# Antibody Fv variants against photosystem reaction center subunit H

The starting design is an antibody Fv modeled against a helix and neighboring loops of photosystem reaction center subunit H from Actinomycetes.

Target: MFPAENLRDWIGLKVVDPADKSIGSLDAVYVDTITDQPSFLTVKVGMFGRQRLVFVPALGATVTPKAVRVRYPKDLVRDAPSIEVDGELVVAEEPTVFVYYELDYGSGAERRLARR

Starting design: VH: EVQLVESGGGLVQPGGSLRLSCAASGFTFSDYKMNWVRQAPGKGLEWVGEIKKKINYYTTHYAESVKGRFTISRDDSKNSLYLQMNSLKTEDTAVYYCARATILTRRKLSPEESKFPWGQGTTVTVSS VL: DIVMTQTPLSLSVTPGQPASISCKSSQSFPSDFLQTVLNWVLQKPGQSPQRLIYEVSKRDSGVPDRFSGSGSGTDFTLKISRVEAEDVGVYYCMQIRQRITFGQGTKLEIK

In silico complex, binder last:
């Protein structure tokens, strides 16, 4: 199940990997500016005072009332590109997020991600 | 040690078909995106195509010069990469190399993980 | 795709003199987040291509220390501090970040 509507309803849900290992809590959904579909999620990870927002693809993710399950293993997501809590992904770093997960970024001529 | 061994090259007439194989050992094959690279006689190195990992649905991408004629596949259970070449042209005459992609990460990679290995190549000759 | 442009395409050097080869990419390789996957390859006459440098500046096993790589962003350089006769061949830069792309090659010859 993959809802493109009411994305804010999922904020704060537990995020788990394919083996149901806990990664963190859903912080935000980033949509692809070309398709207007969910592209990446940010997941708040870490302990109080050392939290960060890691990017993980929305590709293959599913949502239930209890949790968001992403397609990618916890260990891979833990090492992924991250930003500070309340931080912003700058345009120059967008390609790095895609490349880390071996996803095509395209030409790089324009911004591909928008926070929703 | 990481090894990539290409095979299946040979002489074939224009319009014919040929299937190349690459046997991988010394690393976890399923963890890596794989590539084919070629070099025509007297020419530079040319990327042919790639096949991504299972997590990326094994999607493929090809150089424009071979798109529609070549098909890359892999069998992770056999640690093998394949290149099916159809509608061969004389321009496809080359040595074909199997190449392992590098893992892209900010964590410190082991010396083995940071290398970009390729095989010794297999020769394809397309001529009448 | 990332286009790699080498200069010069041909280089003729007196033995014992330095040589320098430039490689420019059409896209920047940010270093803050991922390692830079810019490699240098040498193909000696009649031989298969062999890796010289990986990750911009790291020499592969067995590569003499007269070979050095440097650069960041879009601009990368291979230097040979003192060219020897065995260094003749075609040098390629290549990137492996998104698809593999090669420079056009630089043919190194001895005067």
């Amino acid at each position: 199940m993959f809802p493109a509507e009411n994305l804010r309803d999922w904020i704060g849900l537990k995020v788990v990997d394919p083996a149901d290992k806990s990664i963190g809590s859903l912080d935000a959904v980033y949509v692809d500016t070309i398709t207007d579909q969910p592209s990446f999620l940010t997941v708040k990870v870490g302990m109080f005072g050392r939290q960060r927002l890691v990017f993980v693809p929305a590709l293959g993710a599913t949502v239930t009332p209890k949790a968001v399950r992403v397609r990618y293993p916890k260990d891979l997501v833990r090492d992924a590109p991250s930003i500070e809590v309340d931080g912003e992904l700058v345009v120059a770093e967008e390609p790095t997020v895609f490349v880390y997960y071996e996803l095509d970024y395209g030409s790089g001529a324009e911004r591909r991600l928008a926070r929703r | 040690e990481v090894q990539l061994v290409e095979s299946g090259g040979g002489l074939v007439q224009p319009g014919g078909s040929l299937r190349l194989s690459c046997a991988a050992s010394g690393f976890t094959f399923s963890d890596y995106k794989m590539n084919w690279v070629r070099q025509a006689p007297g020419k530079g190195l040319e990327w042919v195509g790639e096949i991504k990992k299972k997590i990326n649905y094994y999607t493929t991408h090809y150089a424009e010069s071979v798109k529609g004629r070549f098909t890359i596949s892999r069998d992770d259970s056999k640690n093998s990469l394949y290149l099916q070449m159809n509608s061969l042209k004389t321009e496809d005459t080359a040595v074909y190399y199997c190449a392992r992609a590098t893992i892209l990460t900010r964590r410190k990679l082991s010396p083995e993980e940071s290398k970009f290995p390729w095989g010794q190549g297999t020769t394809v000759t397309v001529s009448s | 795709d990332i286009v790699m442009t080498q200069t010069p395409l041909s280089l003729s050097v007196t033995p014992g003199q330095p040589a320098s080869i430039s490689c420019k990419s059409s896209q920047s390789f940010p270093s803050d987040f991922l390692q830079t996957v810019l490699n240098w390859v040498l193909q000696k006459p009649g031989q298969s291509p062999q890796r010289l440098i990986y990750e911009v500046s790291k020499r592969d096993s067995g590569v003499p220390d007269r070979f050095s790589g440097s650069g960041s962003g879009t601009d990368f350089t291979l230097k040979i501090s003192r060219v020897e006769a065995e260094d003749v061949g075609v040098y390629y830069c290549m990137q492996i970040r998104q698809r593999i792309t090669f420079g056009q090659g630089t043919k190194l010859e001895i005067k």

HC and LC mark the binder's heavy and light chains, numbered sequentially rather than by an antibody scheme. CDR-H2 lies against target loop residues L59, R71 and Y72 and forms salt bridges to target E102 and D104. CDR-H3, CDR-L1 and CDR-L3 gather around T96 and V99 on the target helix. All structures and effects on binding described here are computed, and none has been tested by experiment.

## HC Y57V / LC R99W

HC Y57 in CDR-H2 rests against target L59 and R71 and hydrogen-bonds to the latter, while LC R99 in CDR-L3 forms a salt bridge with target D104. Substituting valine and tryptophan gives a large predicted loss against the start. The mutant cannot be placed reliably, possibly because two polar anchors disappear together.

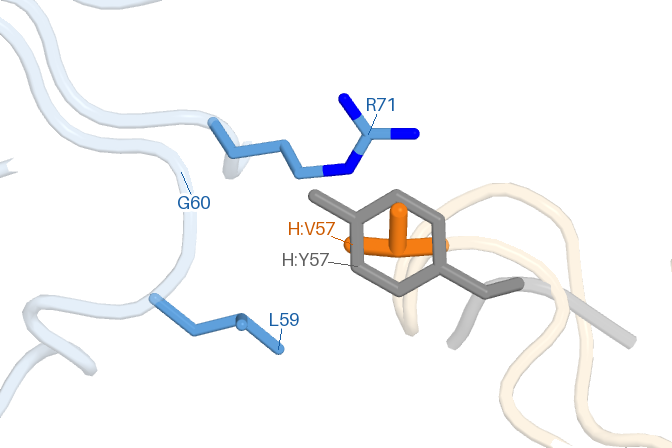
HC Y57V by target L59, G60 and R71, with the old side chain gray, the new one orange and target residues blue. The close-ups each come from a single predicted structure, whose polar contacts are dashed; a bond that most other predictions lack is treated as absent in the text.

## HC T105V

HC T105 in CDR-H3 only grazes target Y100. With valine, the prediction is essentially unchanged, and the start remains the running best. The contact stays marginal, suggesting that the hydroxyl matters little.

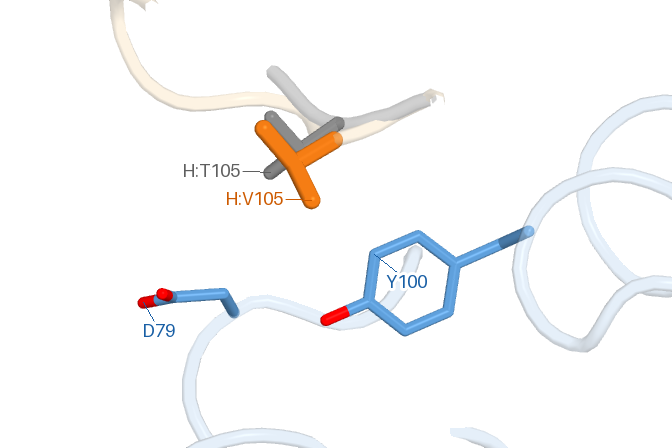
HC T105V with target D79 and Y100.

## HC K33L/S114Q

HC K33 in CDR-H1 brushes target E102, and HC S114 in CDR-H3 has no lasting target contact. This mutant comes out ahead in the prediction and becomes the running best.

HC L33 lies against target E102, while HC Q114 stays out of contact. Elsewhere, LC Q98 settles against target D104, and HC N56 loses its hydrogen bond to the target Y101 backbone. Leucine may fit the glutamate's methylene groups better, though neither mutation is tested alone.

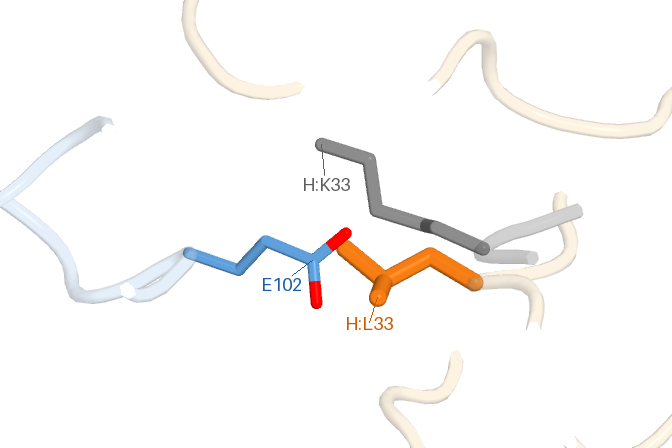
HC K33L with target E102.

## LC Q98V

LC Q98 in CDR-L3 contacts target D104 and hydrogen-bonds to the backbone of target Y105. The valine mutant is expected to be a much weaker binder. No dependable pose emerges, plausibly because the short, nonpolar side chain cannot supply that bond.

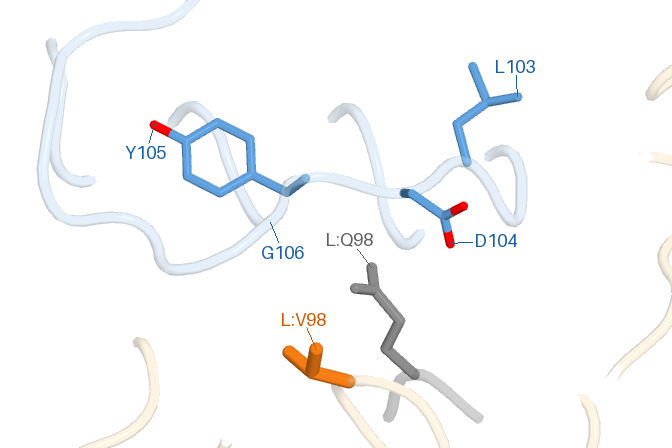
LC Q98V with target L103, D104, Y105 and G106.

## HC Y57F / LC R99G

HC Y57 contacts target L59 and hydrogen-bonds to target R71, and LC R99 pairs with target D104. Phenylalanine and glycine come out behind in the prediction. HC F57 keeps the packing without the hydrogen bond, LC G99 makes no stable contact, and LC Q98 loses its packing against target D104. Either missing polar interaction could be responsible.

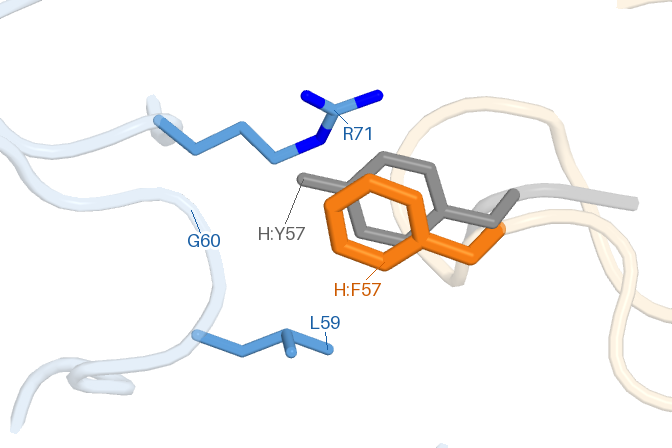
HC Y57F with target L59, G60 and R71.

## HC L33F / LC L34I

HC L33 sits against target E102, and LC L34 in CDR-L1 now only skims target P95 and V99. Changing both brings a large predicted loss, with no reliable binding arrangement. A bulky ring or a β-branched side chain may crowd its surroundings, but no contacts are available to confirm this.

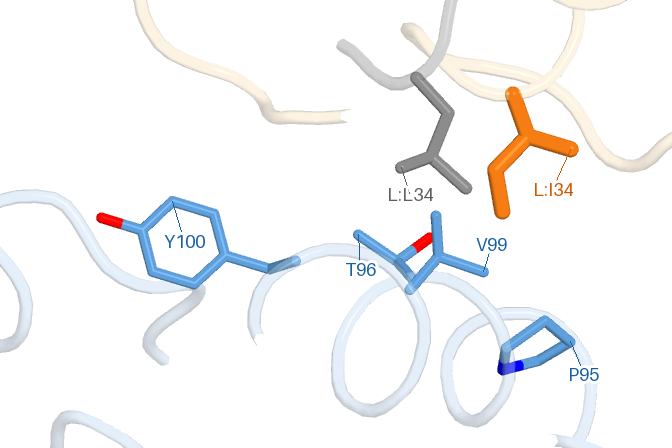
LC L34I laid onto the earlier design's pose, with target P95, T96, V99 and Y100.

## HC L33N / LC F33K

Polar residues replace HC L33, against target E102, and LC F33 in CDR-L1, against target T96. The result is expected to be a weaker binder.

HC N33 hydrogen-bonds to target E102 and HC R106 reaches target P81, but LC K33 finds no steady partner and HC K52 loses its salt bridge to target D104. The new contacts probably fail to offset the lost ring packing and charge pair.

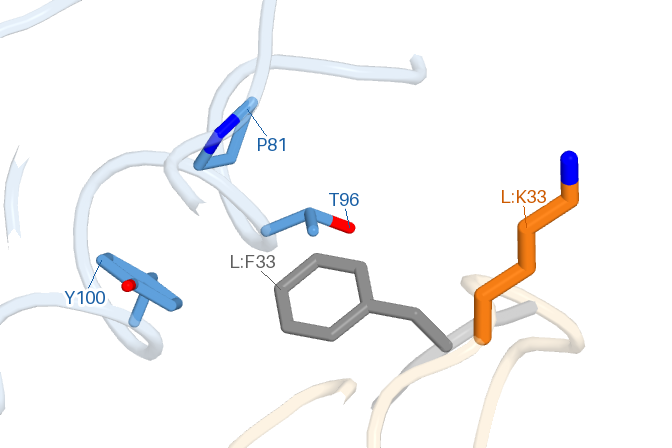
LC F33K with target P81, T96 and Y100.

## LC R99K

Lysine keeps the positive charge of LC R99, which pairs with target D104. The mutation is a predicted loss. LC K99 holds no lasting contact, so the salt bridge seems to need arginine's reach or its broad guanidinium group.

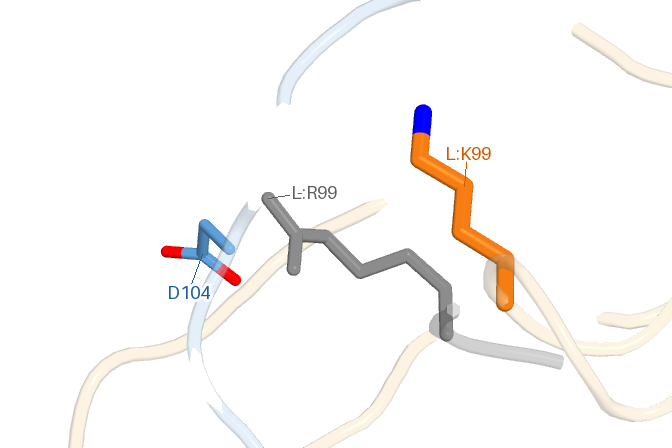
LC R99K with target D104.

## HC K53R/N56K

In CDR-H2, HC K53 forms a salt bridge with target E102, and HC N56 lightly contacts target Y72, Y101, E102 and L103. The mutant falls far behind in the prediction and has no trustworthy pose. The larger side chains may not fit here, though their effects cannot be separated.

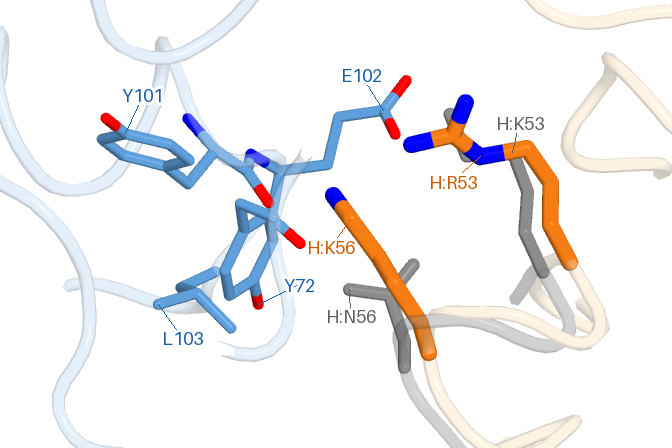
HC K53R/N56K laid onto the earlier design's pose, with target Y72, Y101, E102 and L103.

## LC F33L/Q98F

LC F33 leans on target T96, while LC Q98 meets target D104 and bonds to the target Y105 backbone. The predicted loss is large, and the Fv's placement becomes uncertain. As with valine, phenylalanine at LC 98 cannot make the glutamine's hydrogen bond, which may explain the result, although LC F33L could contribute.

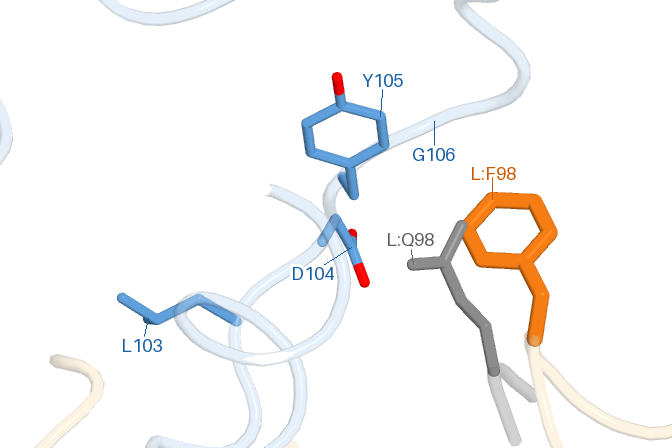
LC Q98F with target L103, D104, Y105 and G106.

## LC R97L

In the running best, LC R97 of CDR-L3 makes only glancing contact with target P95, V99 and Y105. Leucine comes out about level in the prediction and is not kept. It nestles against target V99, and LC P30 meets target P95, but these added contacts bring no clear benefit.

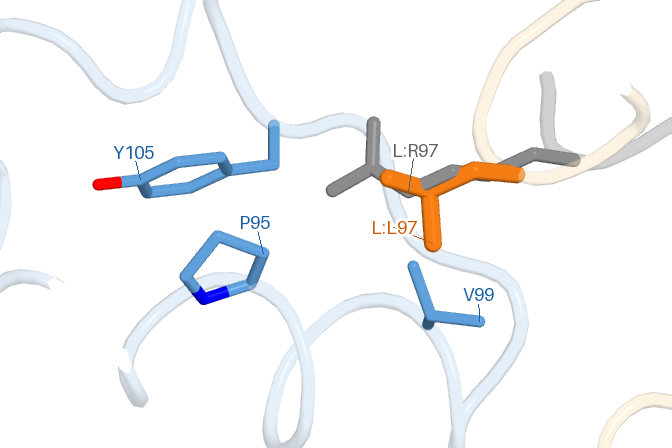
LC R97L with target P95, V99 and Y105.

## HC L104E/R106T

In CDR-H3, HC L104 rests on target V99 and HC R106 grazes target T96. This mutant is expected to be a far weaker binder, and its pose is unresolved. Adding an acid while removing a positive charge may be unfavorable near acidic target residues such as E102.

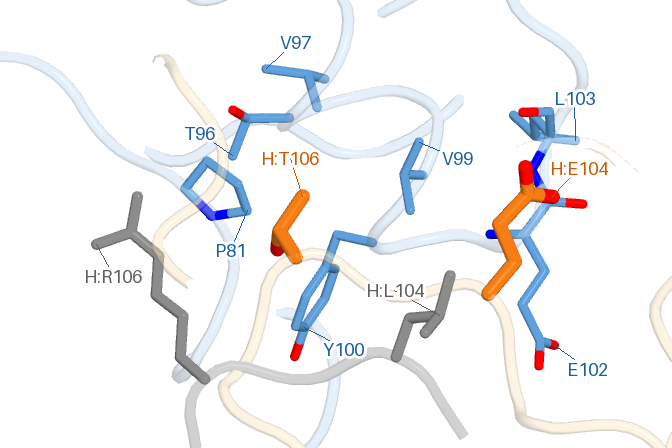
HC L104E/R106T laid onto the earlier design's pose, with target P81, T96, V97, V99, Y100, E102 and L103.

## HC S110T / LC R97M

HC S110 in CDR-H3 has no consistent target contact, and LC R97 skims target P95, V99 and Y105. The pair gives a predicted gain and is carried forward.

LC M97 fits against target V99, while HC T110 remains out of contact. Flexible methionine may suit this nonpolar patch. However, leucine reaches the same residue without a gain, so an indirect effect of HC T110 is also possible.

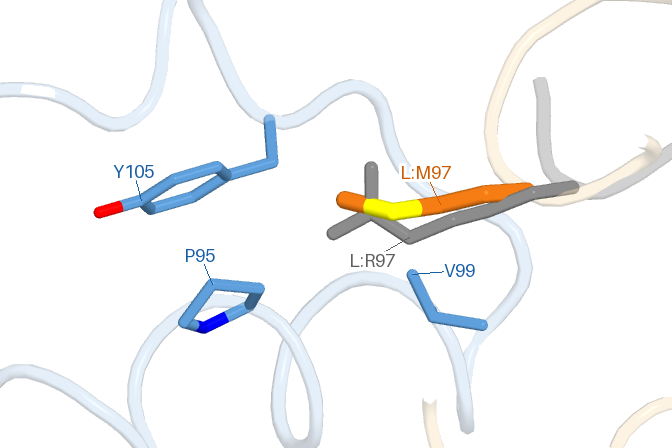
LC R97M with target P95, V99 and Y105.

## HC I55T

HC I55 in CDR-H2 lies against target R71 and Y72, and its backbone hydrogen-bonds to that arginine. Threonine comes out far behind in the prediction, with no convincing pose. The smaller, polar side chain probably gives up packing that holds the backbone in place.

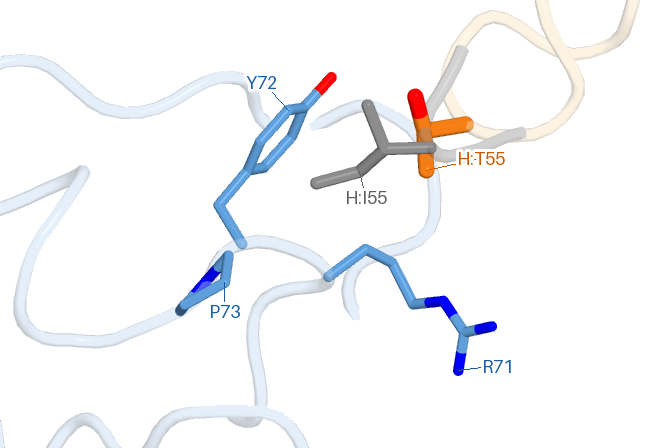
HC I55T with target R71, Y72 and P73.

## HC L104N

HC L104, against target V99, becomes a neutral amide of similar size. The mutant is expected to be a stronger binder and takes over as the running best. HC N104 keeps the contact, and HC R106 now rests on target P81. Asparagine may let CDR-H3 settle differently without adding the charge that glutamate carries.

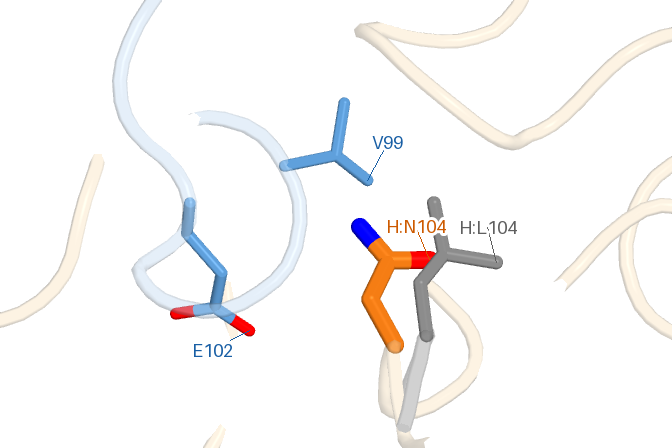
HC L104N with target V99 and E102.

## HC L33R/Y57D

Charged residues replace HC L33, beside target E102, and HC Y57, on target L59 and R71. The outcome is a predicted loss.

HC R33 and HC D57 form salt bridges with target E102 and R71, respectively, and HC N104 also reaches target E102. However, the tyrosine's packing is gone, as is the backbone hydrogen bond from HC K54 to target R71. Charge pairs pay a cost for shedding water and may not compensate.

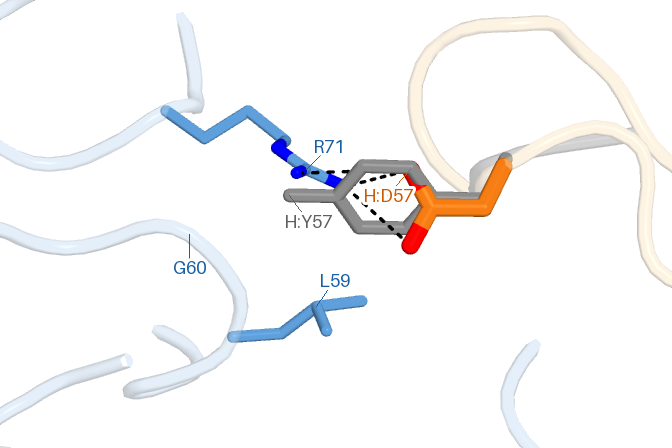
HC Y57D with target L59, G60 and R71.

## HC L33V/Y57A

Smaller residues replace HC L33 at target E102 and HC Y57 at target L59 and R71. The mutant comes out behind in the prediction. HC V33 and HC A57 scarcely reach target E102 and R71, respectively. The lost packing likely outweighs new contacts from HC N104 to target E102 and from LC Q98 to target G106.

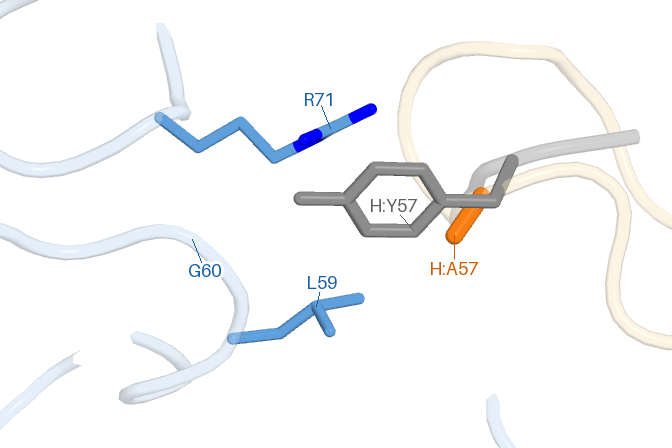
HC Y57A with target L59, G60 and R71.

## HC K33L/L104N/S110T/S114Q / LC R97M

The best design overall carries these mutations and comes out far ahead of the start in the prediction, with a confidently modeled interface.

Final design: VH: EVQLVESGGGLVQPGGSLRLSCAASGFTFSDYLMNWVRQAPGKGLEWVGEIKKKINYYTTHYAESVKGRFTISRDDSKNSLYLQMNSLKTEDTAVYYCARATINTRRKLTPEEQKFPWGQGTTVTVSS VL: DIVMTQTPLSLSVTPGQPASISCKSSQSFPSDFLQTVLNWVLQKPGQSPQRLIYEVSKRDSGVPDRFSGSGSGTDFTLKISRVEAEDVGVYYCMQIMQRITFGQGTKLEIK

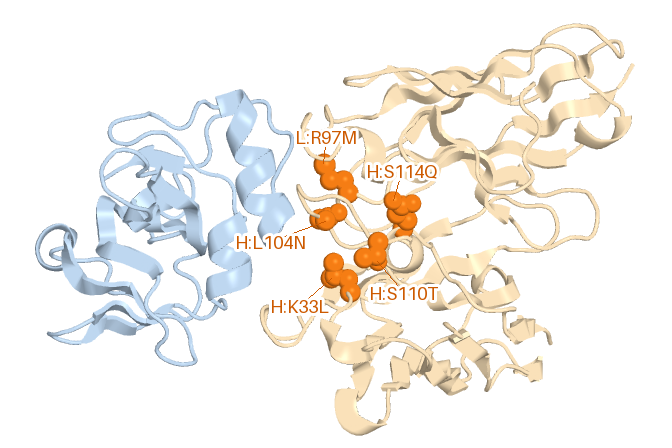
The whole final complex, with the target pale blue, the binder pale orange and side chains that differ from the start as orange spheres.

At target L59, R71 and Y72, the predictions favor substantial side chains: isoleucine at HC 55 and, judging from paired mutations only, tyrosine at HC 57. Along the target loop from E102 to Y105, they favor lysines at HC 52 and 53, arginine at LC 99, a hydrogen-bonding glutamine at LC 98 and a medium-sized leucine at HC 33. Around the target helix, the preferred set is phenylalanine at LC 33, methionine at LC 97, neutral asparagine at HC 104 and arginine at HC 106.

Single mutations argue most directly against a small polar residue at HC 55, a nonpolar one at LC 98 and lysine at LC 99. Paired mutations also suggest that predicted binding suffers when CDR-H3 becomes more acidic or when packing is traded for extra salt bridges.